# Designing an antibody against Drosophila Gyc89Da

The target is Gyc89Da, a soluble guanylate cyclase from Drosophila melanogaster; the sequence shown may cover just one domain. The site considered here is a largely helical surface with adjoining loops, where charged side chains lie among hydrophobic ones.

Target sequence: MYGMLYESVQHYVQEEYGVDIWRKVCHIIDCKHNSFKTHQIYPDKLMPDIAEALSACTGESFDFCMNFFGRCFVRFFSNFGYDKMIRSTGRYFCDFLQSIDNIHLIMRFTYPKMKSPSMQLTNMDDNGAVILYRSSRTGMSKYLIGQMTEVAREFYGLEIKAYVIESQNDISGGTAGPIKLTDGPLTVIVKYRLDFD

Starting antibody Fv, with heavy and light variable domains: VH: EVQLVESGGGLVQPGGSLRLSCAASGFTFSKYWMHWLRQVPGKGPVWVSRIYSSGTRTTYADSVRGRFTISRDNANNTLFLQMNSLRADDTALYFCARVYKGSWYFDYWGQGTPVTVSS VL: EIVLTQSPVTLSVSPGERVTLSCRASQSVDSYLAWYQQKLGQGPRLLIYGASTRATDIPARFSGSGSETEFTLTISSLQSEDFAVYYCQQYDYWPYTFGQGTKLEIK

Predicted complex (target, then binder):
């Protein structure tokens, strides 16, 4: 994952839990980085490792930490101008959902090694939507739910409930606990239900 | 001056319920995380529960999870602990405490309210 | 969870004496250690945090030192108001835990 994702985690962990918590997390995971470089690639396993360490320091669940990290990334968008890009997709949250794959395509101009998921809006109605997610990464369901929930709230003033309704080749439907992210030969396929409030 | 005053303790039978209150003054209550701790005479305090400043996030010790509920009323500067299904080993002096912003040690405590659970 | 063991359990001393209280952790807690004073019928009072930093309005006679697993609280010249129970607390790993206490009593 690009350092931008880990910069967001560091920033909001320090803001929410304090600088001393972040220092302890780095010590537990033996992280030698004083700061993350926005355009540098870091191991994918670093994300769940940070979540496990934060869980150990604070008593928050692993799933809560992963969800929080997804929300951190969304809050961090203004530092890179992506807040303006999201606002330009349309007036409604479903306009954003339909634009996600195009947003990822635009981001590859700046981040050419980005391994973005495919995210397709397959169904929508007045009460919600269904997203078909395809990726090479496992164990990202709580992180993604955090991202979608935060975008809905921050950009559209919409409270949503997001959850997995179907999954293939993922870690046990994204259940709680430490995960190992691997580059397997199989595509991870997940259906998310988003209930609008 | 920072003040925390607990109330609502008493004698209750096993399986009973109590609601503890903590009145806060001398600081911006809504900006702080608040905690409940308990202490058996002759022993050190033991952490029970915490609540975030907004009141929307709560965390519990395993020994009380599902039985105790922490809540806060930021308009009236009051912290609560609803204790249900009480057991004899819940007998203790209960404190509310404030965490210094950005840290994880308890900078101000109340005087405590006693809870006794016995037949 | 991390166990904190305080010694001595009870210490009988006279005013004006220098006293040293010990706290040992079952594993390293770096410098994430606090000290509290508790008098009968009162809640704990924060004295020291970060192993060695005095809290606001704490007299200079109180000092803390140590790191990792071994910590001390020193009172350089004991005053009559210092007779109380003293607790250490670690805040490195959740759940955050307290020692069993050291009672400081008049000789």
């Amino acid at each position: 994952m690009y350092g931008m994702l880990y910069e967001s985690v560091q920033h909001y962990v320090q803001e929410e839990y304090g600088v001393d918590i972040w220092r302890k997390v780095c010590h537990i995971i033996d992280c030698k980085h004083n700061s993350f470089k926005t355009h540098q690639i870091y191991p994918d396993k670093l994300m769940p490792d940070i979540a496990e360490a934060l869980s150990a320091c604070t008593g928050e669940s692993f799933d809560f930490c992963m969800n929080f990290f997804g929300r951190c990334f969304v809050r961090f968008f203004s530092n890179f101008g992506y807040d303006k890009m999201i606002r330009s997709t349309g007036r409604y949250f479903c306009d954003f959902l339909q634009s996600i794959d195009n947003i990822h395509l635009i981001m590859r101009f700046t981040y050419p090694k980005m391994k973005s998921p495919s995210m397709q809006l397959t169904n929508m109605d007045d009460n919600g939507a269904v997203i078909l997610y395809r990726s090479s990464r496992t164990g990202m369901s709580k992180y993604l739910i955090g991202q979608m929930t935060e975008v809905a709230r921050e950009f559209y003033g919409l409270e949503i409930k997001a959850y997995v309704i179907e999954s293939q080749n993922d870690i046990s439907g994204g259940t709680a606990g430490p995960i190992k992210l691997t580059d397997g030969p199989l595509t991870v396929i997940v259906k998310y239900r988003l209930d609008f409030d | 001056e920072v003040q925390l005053v607990e109330s609502g303790g008493g004698l209750v039978q096993p399986g009973g319920s109590l609601r503890l209150s903590c009145a806060a003054s001398g600081f911006t209550f809504s900006k702080y995380w608040m905690h409940w701790l308990r202490q058996v005479p002759g022993k050190g305090p033991v952490w029970v529960s915490r609540i975030y400043s907004s009141g929307t996030r709560t965390t519990y010790a395993d020994s009380v999870r599902g039985r105790f509920t922490i809540s806060r009323d930021n308009a009236n500067n009051t912290l609560f602990l609803q204790m249900n299904s009480l057991r004899a080993d819940d007998t203790a002096l209960y404190f509310c405490a404030r965490v210094y912003k950005g840290s994880w040690y308890f900078d101000y405590w109340g005087q405590g309210t006693p809870v006794t659970v016995s037949s | 969870e991390i166990v904190l063991t305080q010694s001595p359990v009870t210490l009988s001393v006279s005013p004006g004496e220098r006293v040293t209280l010990s706290c040992r952790a079952s594993q390293s807690v770096d410098s994430y250690l606090a000290w509290y004073q508790q008098k009968l019928g009162q809640g704990p009072r924060l004295l020291i945090y970060g192993a060695s930093t005095r809290a606001t309005d704490i007299p200079a006679r109180f000092s803390g030192s140590g790191s990792e697993t071994e910590f001390t609280l020193t009172i350089s010249s004991l005053q009559s108001e210092d007779f109380a129970v003293y607790y250490c607390q670690q805040y490195d790993y959740w759940p955050y835990t307290f020692g069993q206490g050291t009672k400081l009593e008049i000789k």

On the target, the helices contribute E15, E16, Y17, D20, I21, R23, K24, I28, A56, C57, T58 and F64, and the loops add G18, G59 and E60. Binder residues are marked heavy or light and numbered sequentially along each chain, without an antibody numbering scheme. Each trial modifies the current lead, the best design so far, and is judged against it. All structures and outcomes here are computed predictions, plausible but untested by experiment.

1. What happens when the starting design takes heavy T59N and light G50K? The modelled interface improves greatly, and this becomes the current lead. The starting antibody has no reliable placement on the target, whereas this one settles with heavy N59, in CDR-H2, hydrogen bonding to target E60. An amide is a good donor for a carboxylate, which may help fix the orientation. Light K50, in CDR-L2, sits less comfortably near the like charge of target R23. The substitutions arrive together, so neither can claim the gain alone.

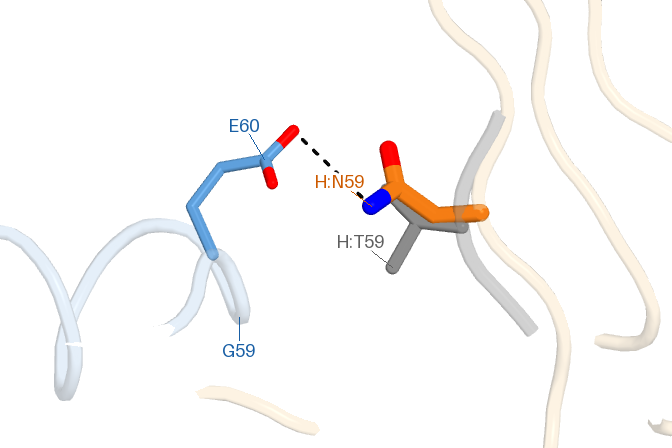
Heavy T59N beside target G59 and E60, with the old side chain in gray, the new one in orange and target residues in blue. Each close-up shows one of several predicted models, with close polar atoms joined by dashes; some don't hold up in repeat predictions, and the text doesn't count them.

2. How does the design fare with heavy R50L/N59H and light Y32E? Predicted binding is far weaker, and the current lead stays. Before the change, heavy R50 in CDR-H2 forms a salt bridge with target E60 and a hydrogen bond to the backbone of target T58. Heavy N59 also bonds to that glutamate, and light Y32 in CDR-L1 rests against target D20 and K24. Afterward, the antibody cannot be placed with confidence. Leucine cannot replace arginine's polar bonds, and a glutamate near target D20 may be repelled.

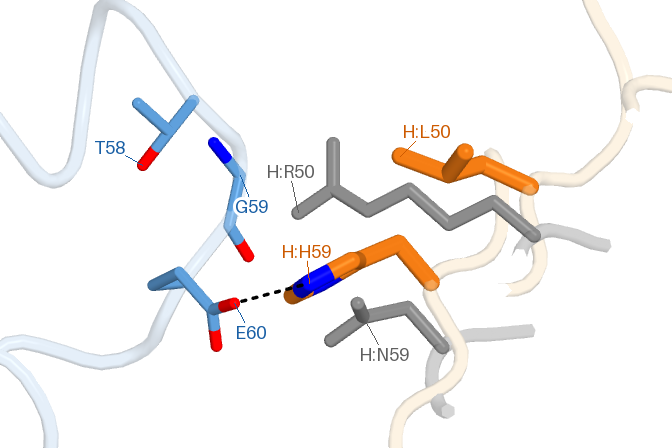
Heavy R50L/N59H with target T58, G59 and E60.

3. What about heavy R50N/Y52W with light Y32H/W94Y? This variant underperforms badly in silico and is discarded. In the current lead, heavy R50 holds target T58 and E60, while heavy Y52 in the same loop hydrogen bonds to target Y17 and E60. Light Y32 meets target D20 and K24, and light W94 in CDR-L3 covers target T58 and G59, its backbone bonding to that of target A56. No dependable pose survives. Losing the arginine charge and tyrosine hydroxyl around target E60 is a plausible cause, though the light substitutions may contribute.

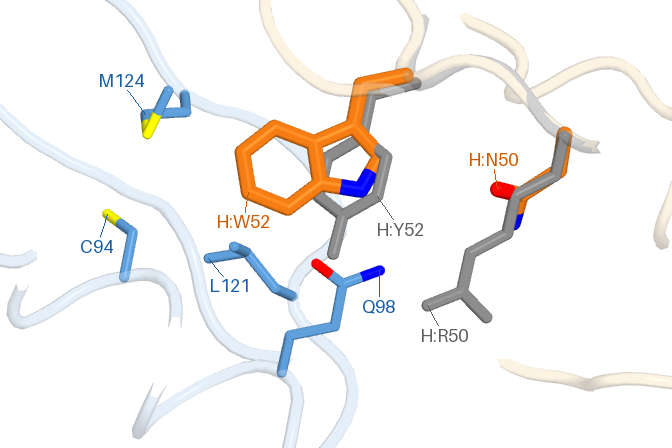
Heavy R50N/Y52W, with the old binder laid onto the new pose near target C94, Q98, L121 and M124.

4. What follows from heavy T56K/S103H and light S31N/K50G? Predicted affinity is slightly higher, and all are carried forward. Heavy positions 56 (CDR-H2) and 103 (CDR-H3) and light position 31 (CDR-L1) make no lasting contact before or after. Restoring light G50 removes the positive charge near target R23. Elsewhere, heavy K101 gains a salt bridge with target E16, while heavy Y52 loses its hydrogen bond to target Y17. Better charge matching may account for the small net gain.

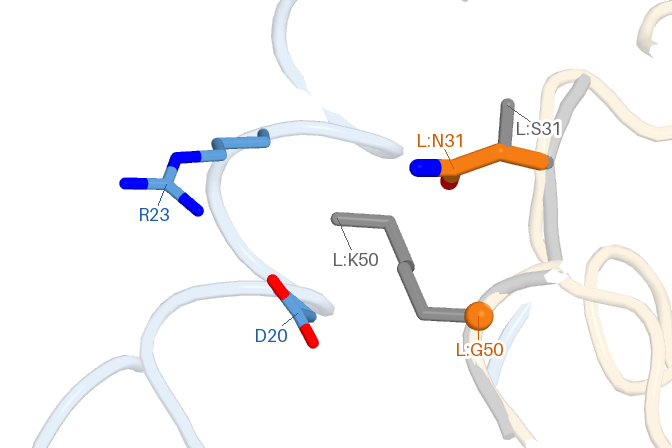
Light S31N/K50G with target D20 and R23.

5. How does the interface respond to heavy W104S and light Y93V/W94F? The modelled interface deteriorates sharply, so the set is dropped. Heavy W104, in CDR-H3, lies against target Y17, I21 and T58 and hydrogen bonds to that tyrosine's backbone; the much smaller serine keeps none of this. Light Y93 leans on target I28, whereas valine only grazes target A56. Light F94 still covers target T58 and G59, but the backbone bond to target A56 is gone. Contacts around target E16 also rearrange. The loss of large, well-fitted rings probably outweighs anything gained.

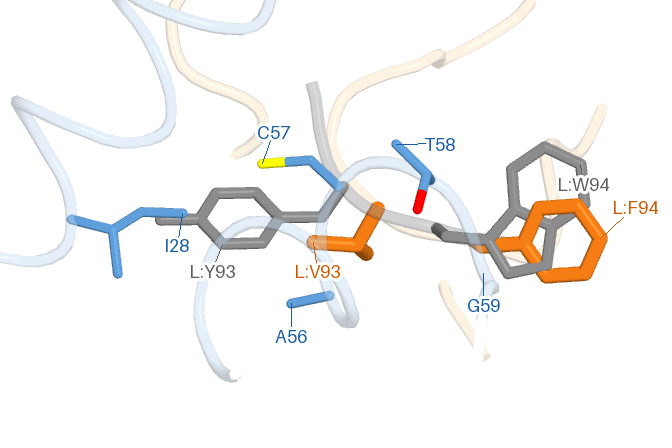
Light Y93V/W94F with target I28, A56, C57, T58 and G59.

6. What does light N31S/Q89L do? It is predicted to be harmless but brings no clear gain, and the current lead stands. Neither position, in CDR-L1 and CDR-L3 respectively, touches the target consistently in either form. Indirectly, light Y32 gains a hydrogen bond to target R23, and light D92 a salt bridge with target K24. Heavy K101 trades its salt bridge with target E16 for a bond to the backbone of target E15. These shifts appear to balance out.

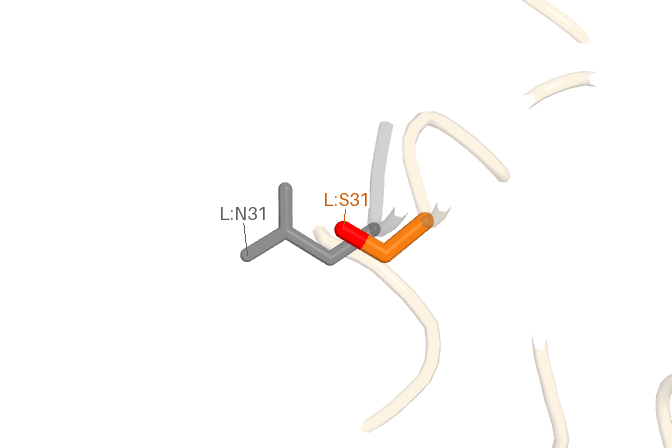
Light N31S, with no target residue close enough to draw.

7. And if light N31S is paired with heavy K56Y? Predicted affinity is essentially unchanged, and the pair is not kept. The tyrosine brushes target E16 and F64, where lysine has no persistent contact, and light position 31 remains out of reach. Heavy Y52 regains its hydrogen bond to target Y17, and heavy R57 settles against target E60. The new ring probably buries too little surface to matter.

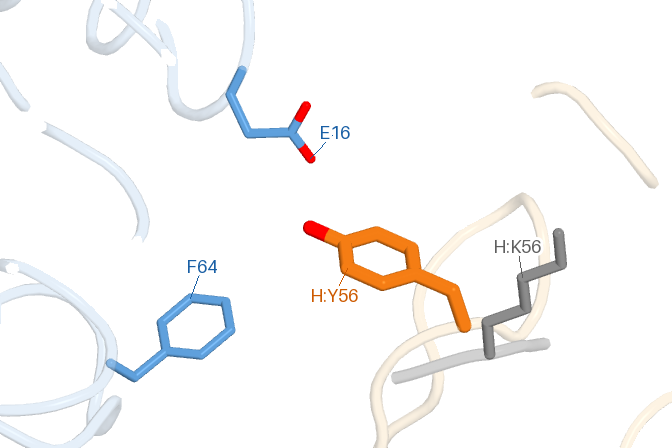
Heavy K56Y with target E16 and F64.

8. Where does light S28E/N31S/Q89L leave the design? It slightly outperforms the current lead in silico and replaces it. None of these positions holds a contact before or after. Light Y32 gains a hydrogen bond to target R23, and heavy K101 loses its salt bridge with target E16. Only light S28E, in CDR-L1, separates this variant from trial 6, so it seems to tip the balance, although the contacts do not show why.

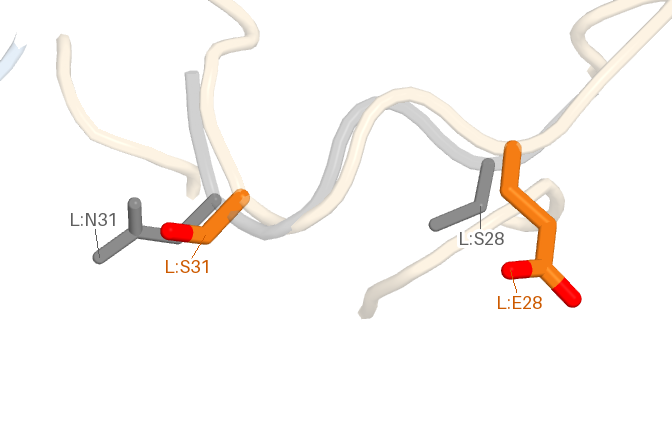
Light S28E/N31S, with no target residue near enough to be shown.

9. What comes of heavy K101P with light E28S/G50K/Y93F? Predicted binding is slightly stronger, making this the current lead. Proline in CDR-H3 gives up the lysine's contact with target E16, and light position 28 stays off the target. Light K50 is again near target R23, but now also forms a salt bridge with target D20, which may offset the repulsion. Light F93 meets target I28 and A56 just as tyrosine does, suggesting that the ring suffices without its hydroxyl.

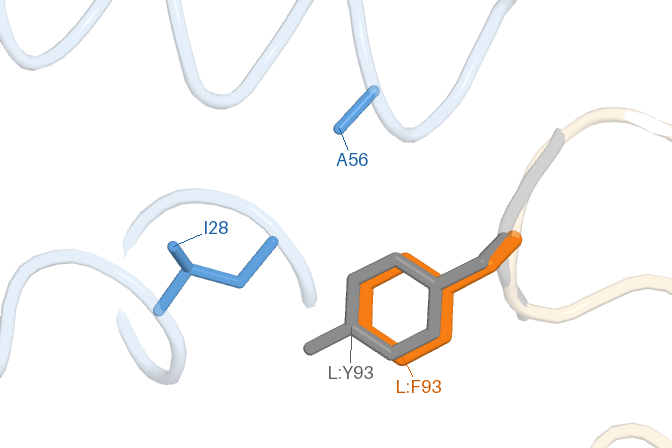
Light Y93F with target I28 and A56.

10. What is the effect of heavy Y52K/W104L? Predicted affinity is much lower, and the pair is rejected. Heavy Y52 hydrogen bonds to target E60; lysine instead forms salt bridges with target E16 and E60 and also engages target Y17. At heavy position 104, however, leucine retains only target I21, losing the tryptophan's hold on target Y17 and T58. Several light chain contacts with target D20 and K24 also disappear. Together with trial 5, this suggests that new contacts nearby do not readily compensate for the indole.

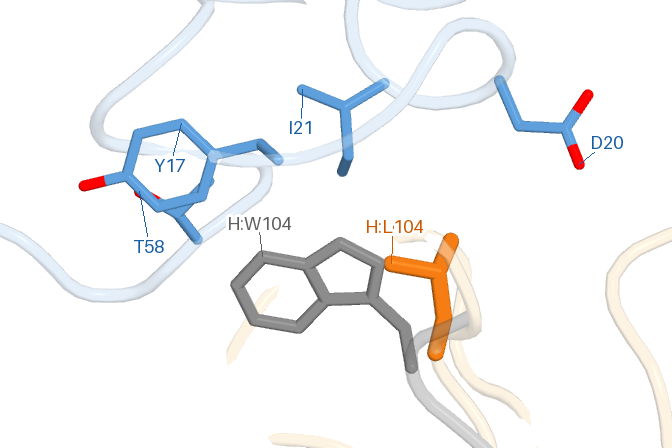
Heavy W104L with target Y17, D20, I21 and T58.

11. How do heavy R50T/R57M and light F93V turn out? The combination is predicted to be very harmful and is set aside. In the current lead, both CDR-H2 arginines form salt bridges with target E60, heavy R57 lies against target F64, and light F93 contacts target I28 and A56. The variant has no well-defined binding position. Removing positive charge around target E60 is a likely cause, consistent with trials 2 and 3, although heavy R50 is not changed alone in any of them.

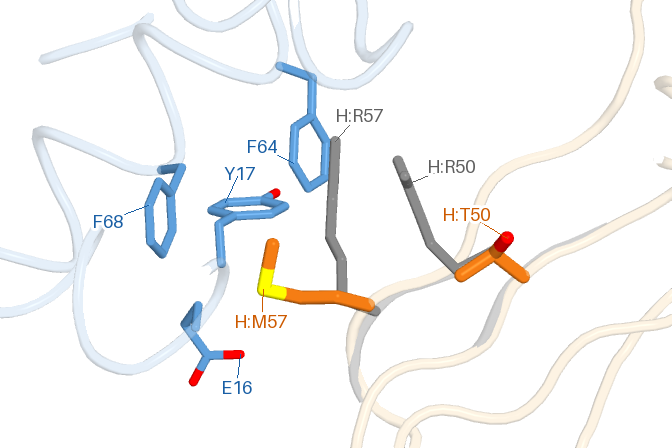
Heavy R50T/R57M, with the old binder overlaid on the new pose near target E16, Y17, F64 and F68.

12. What does heavy K31S/T58I/P101K bring? Predicted binding is weaker, so the current lead remains. Heavy positions 31 (CDR-H1) and 58 (CDR-H2) have no stable contact with either side chain. The restored heavy K101 reaches target E16, which proline does not. The contacts therefore leave the decline unexplained; an effect on loop shape is one possibility.

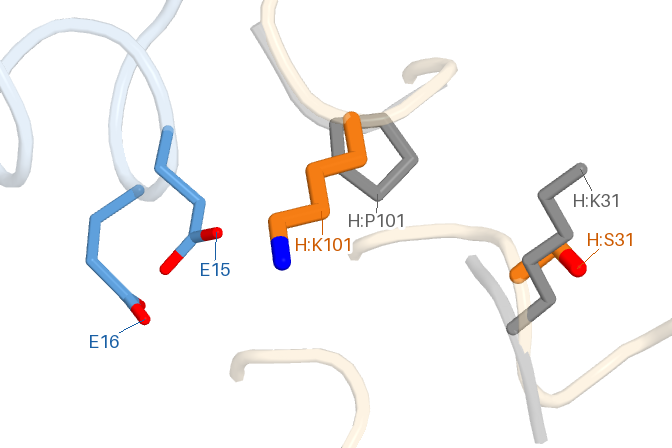
Heavy K31S/P101K with target E15 and E16.

13. What if heavy K31S/V99T/P101K is combined with light L89F? The modelled interface improves slightly, and these substitutions enter the current lead. Heavy K101 again rests against target E16, while heavy positions 31 and 99 and light position 89 make no sustained contact in either form. Since heavy K31S/P101K is shared with trial 12, the difference lies in omitting heavy T58I, adding heavy V99T or light L89F, or some combination. These may act indirectly, through how the binding loops are supported.

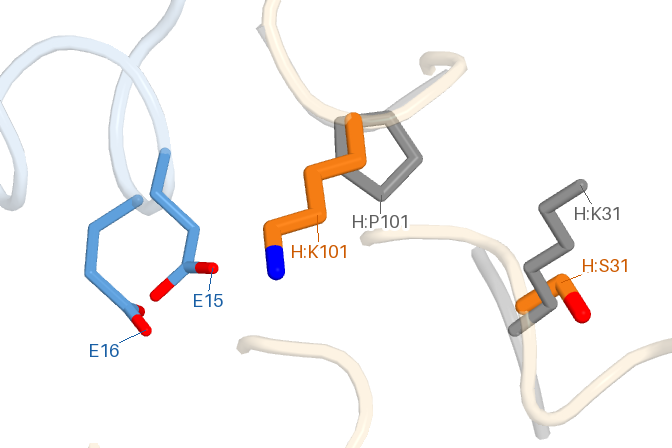
Heavy K31S/P101K in this variant, shown with target E15 and E16.

14. How does heavy W104R perform alongside light D92W/Y96L? Predicted affinity is far lower, and none is retained. Arginine bonds to the backbone of target C57 and T58 but abandons the tryptophan's contacts with target Y17 and I21. In CDR-L3, light W92 spreads over target K24, H27 and I28, whereas aspartate only skims the surface. Light L96 loses the tyrosine's hydrogen bond to the backbone of target C57, and light K50 loses its salt bridge with target D20. The added aromatic surface apparently cannot repay these losses.

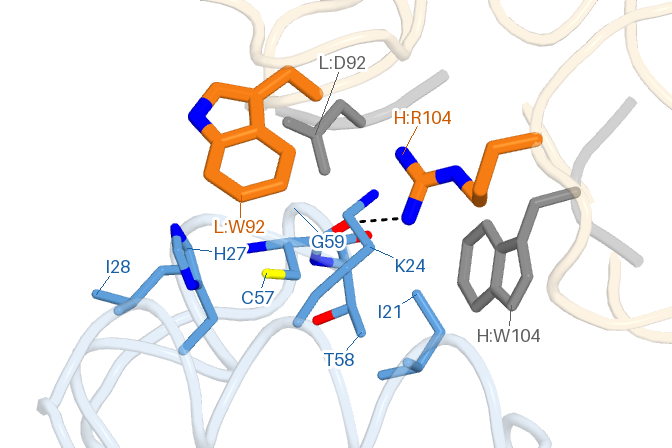
Heavy W104R and light D92W with target I21, K24, H27, I28, C57, T58 and G59.

15. What results from heavy S31K/S54D and light F89L? The variant underperforms in silico and is not adopted. None of these positions, including heavy 54 in CDR-H2, engages the target steadily before or after. Heavy R57, however, leaves its salt bridge with target E60 to pair with target E16 and hydrogen bond to target Y17. The original pairing may be more valuable, or the added aspartate may suit this acidic region poorly; the trial does not separate these explanations.

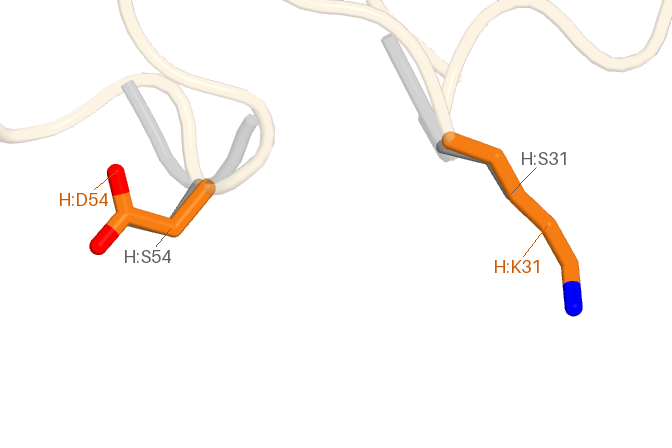
Heavy S31K/S54D, with no target residue within drawing range.

The best design overall comes from trial 13. It differs from the start by heavy K31S/T56K/T59N/V99T/S103H and light G50K/Q89F/Y93F, and it has a confidently modelled interface and far stronger predicted binding.

Final sequence: VH: EVQLVESGGGLVQPGGSLRLSCAASGFTFSSYWMHWLRQVPGKGPVWVSRIYSSGKRTNYADSVRGRFTISRDNANNTLFLQMNSLRADDTALYFCARTYKGHWYFDYWGQGTPVTVSS VL: EIVLTQSPVTLSVSPGERVTLSCRASQSVDSYLAWYQQKLGQGPRLLIYKASTRATDIPARFSGSGSETEFTLTISSLQSEDFAVYYCFQYDFWPYTFGQGTKLEIK

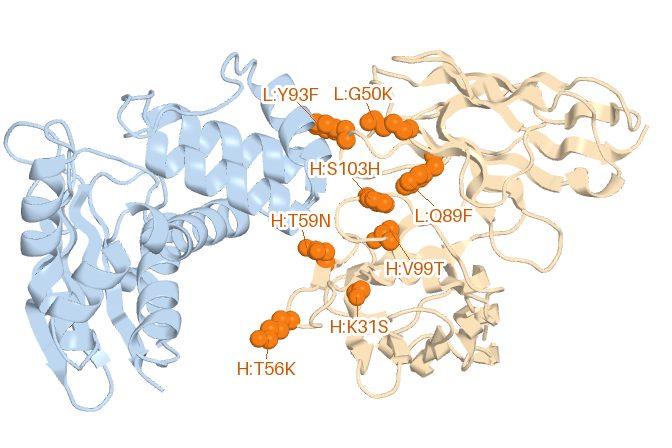
The whole final complex, with the target in pale blue, the binder in pale orange and side chains that differ from the start as orange spheres.

The predictions favor a binder that surrounds target E60 with positive charges and hydrogen bond donors, here heavy R50, Y52, R57 and N59. They also favor tryptophan at heavy position 104, where it spans target Y17, I21 and T58 while bonding to the backbone. Nearby, heavy W33 and Y52 add aromatic contact with target Y17.

On the light chain, the favored arrangement sets rings against the surface: light Y32 on target D20 and K24, light F93 or Y93 near target A56, and light W94 over target T58 and G59. Hydrogen bonds run from the light Y91 backbone to target K24, and from light W94 and Y96 to the target backbone. The lysines at light 50 and heavy 101 seem more negotiable.

The main things to avoid are stripping positive charge from around target E60 and replacing heavy W104 with a small, aliphatic or charged side chain. Although these changes always come with other substitutions, every variant lacking heavy R50 or W104 has much weaker predicted binding, even when it gains contacts elsewhere.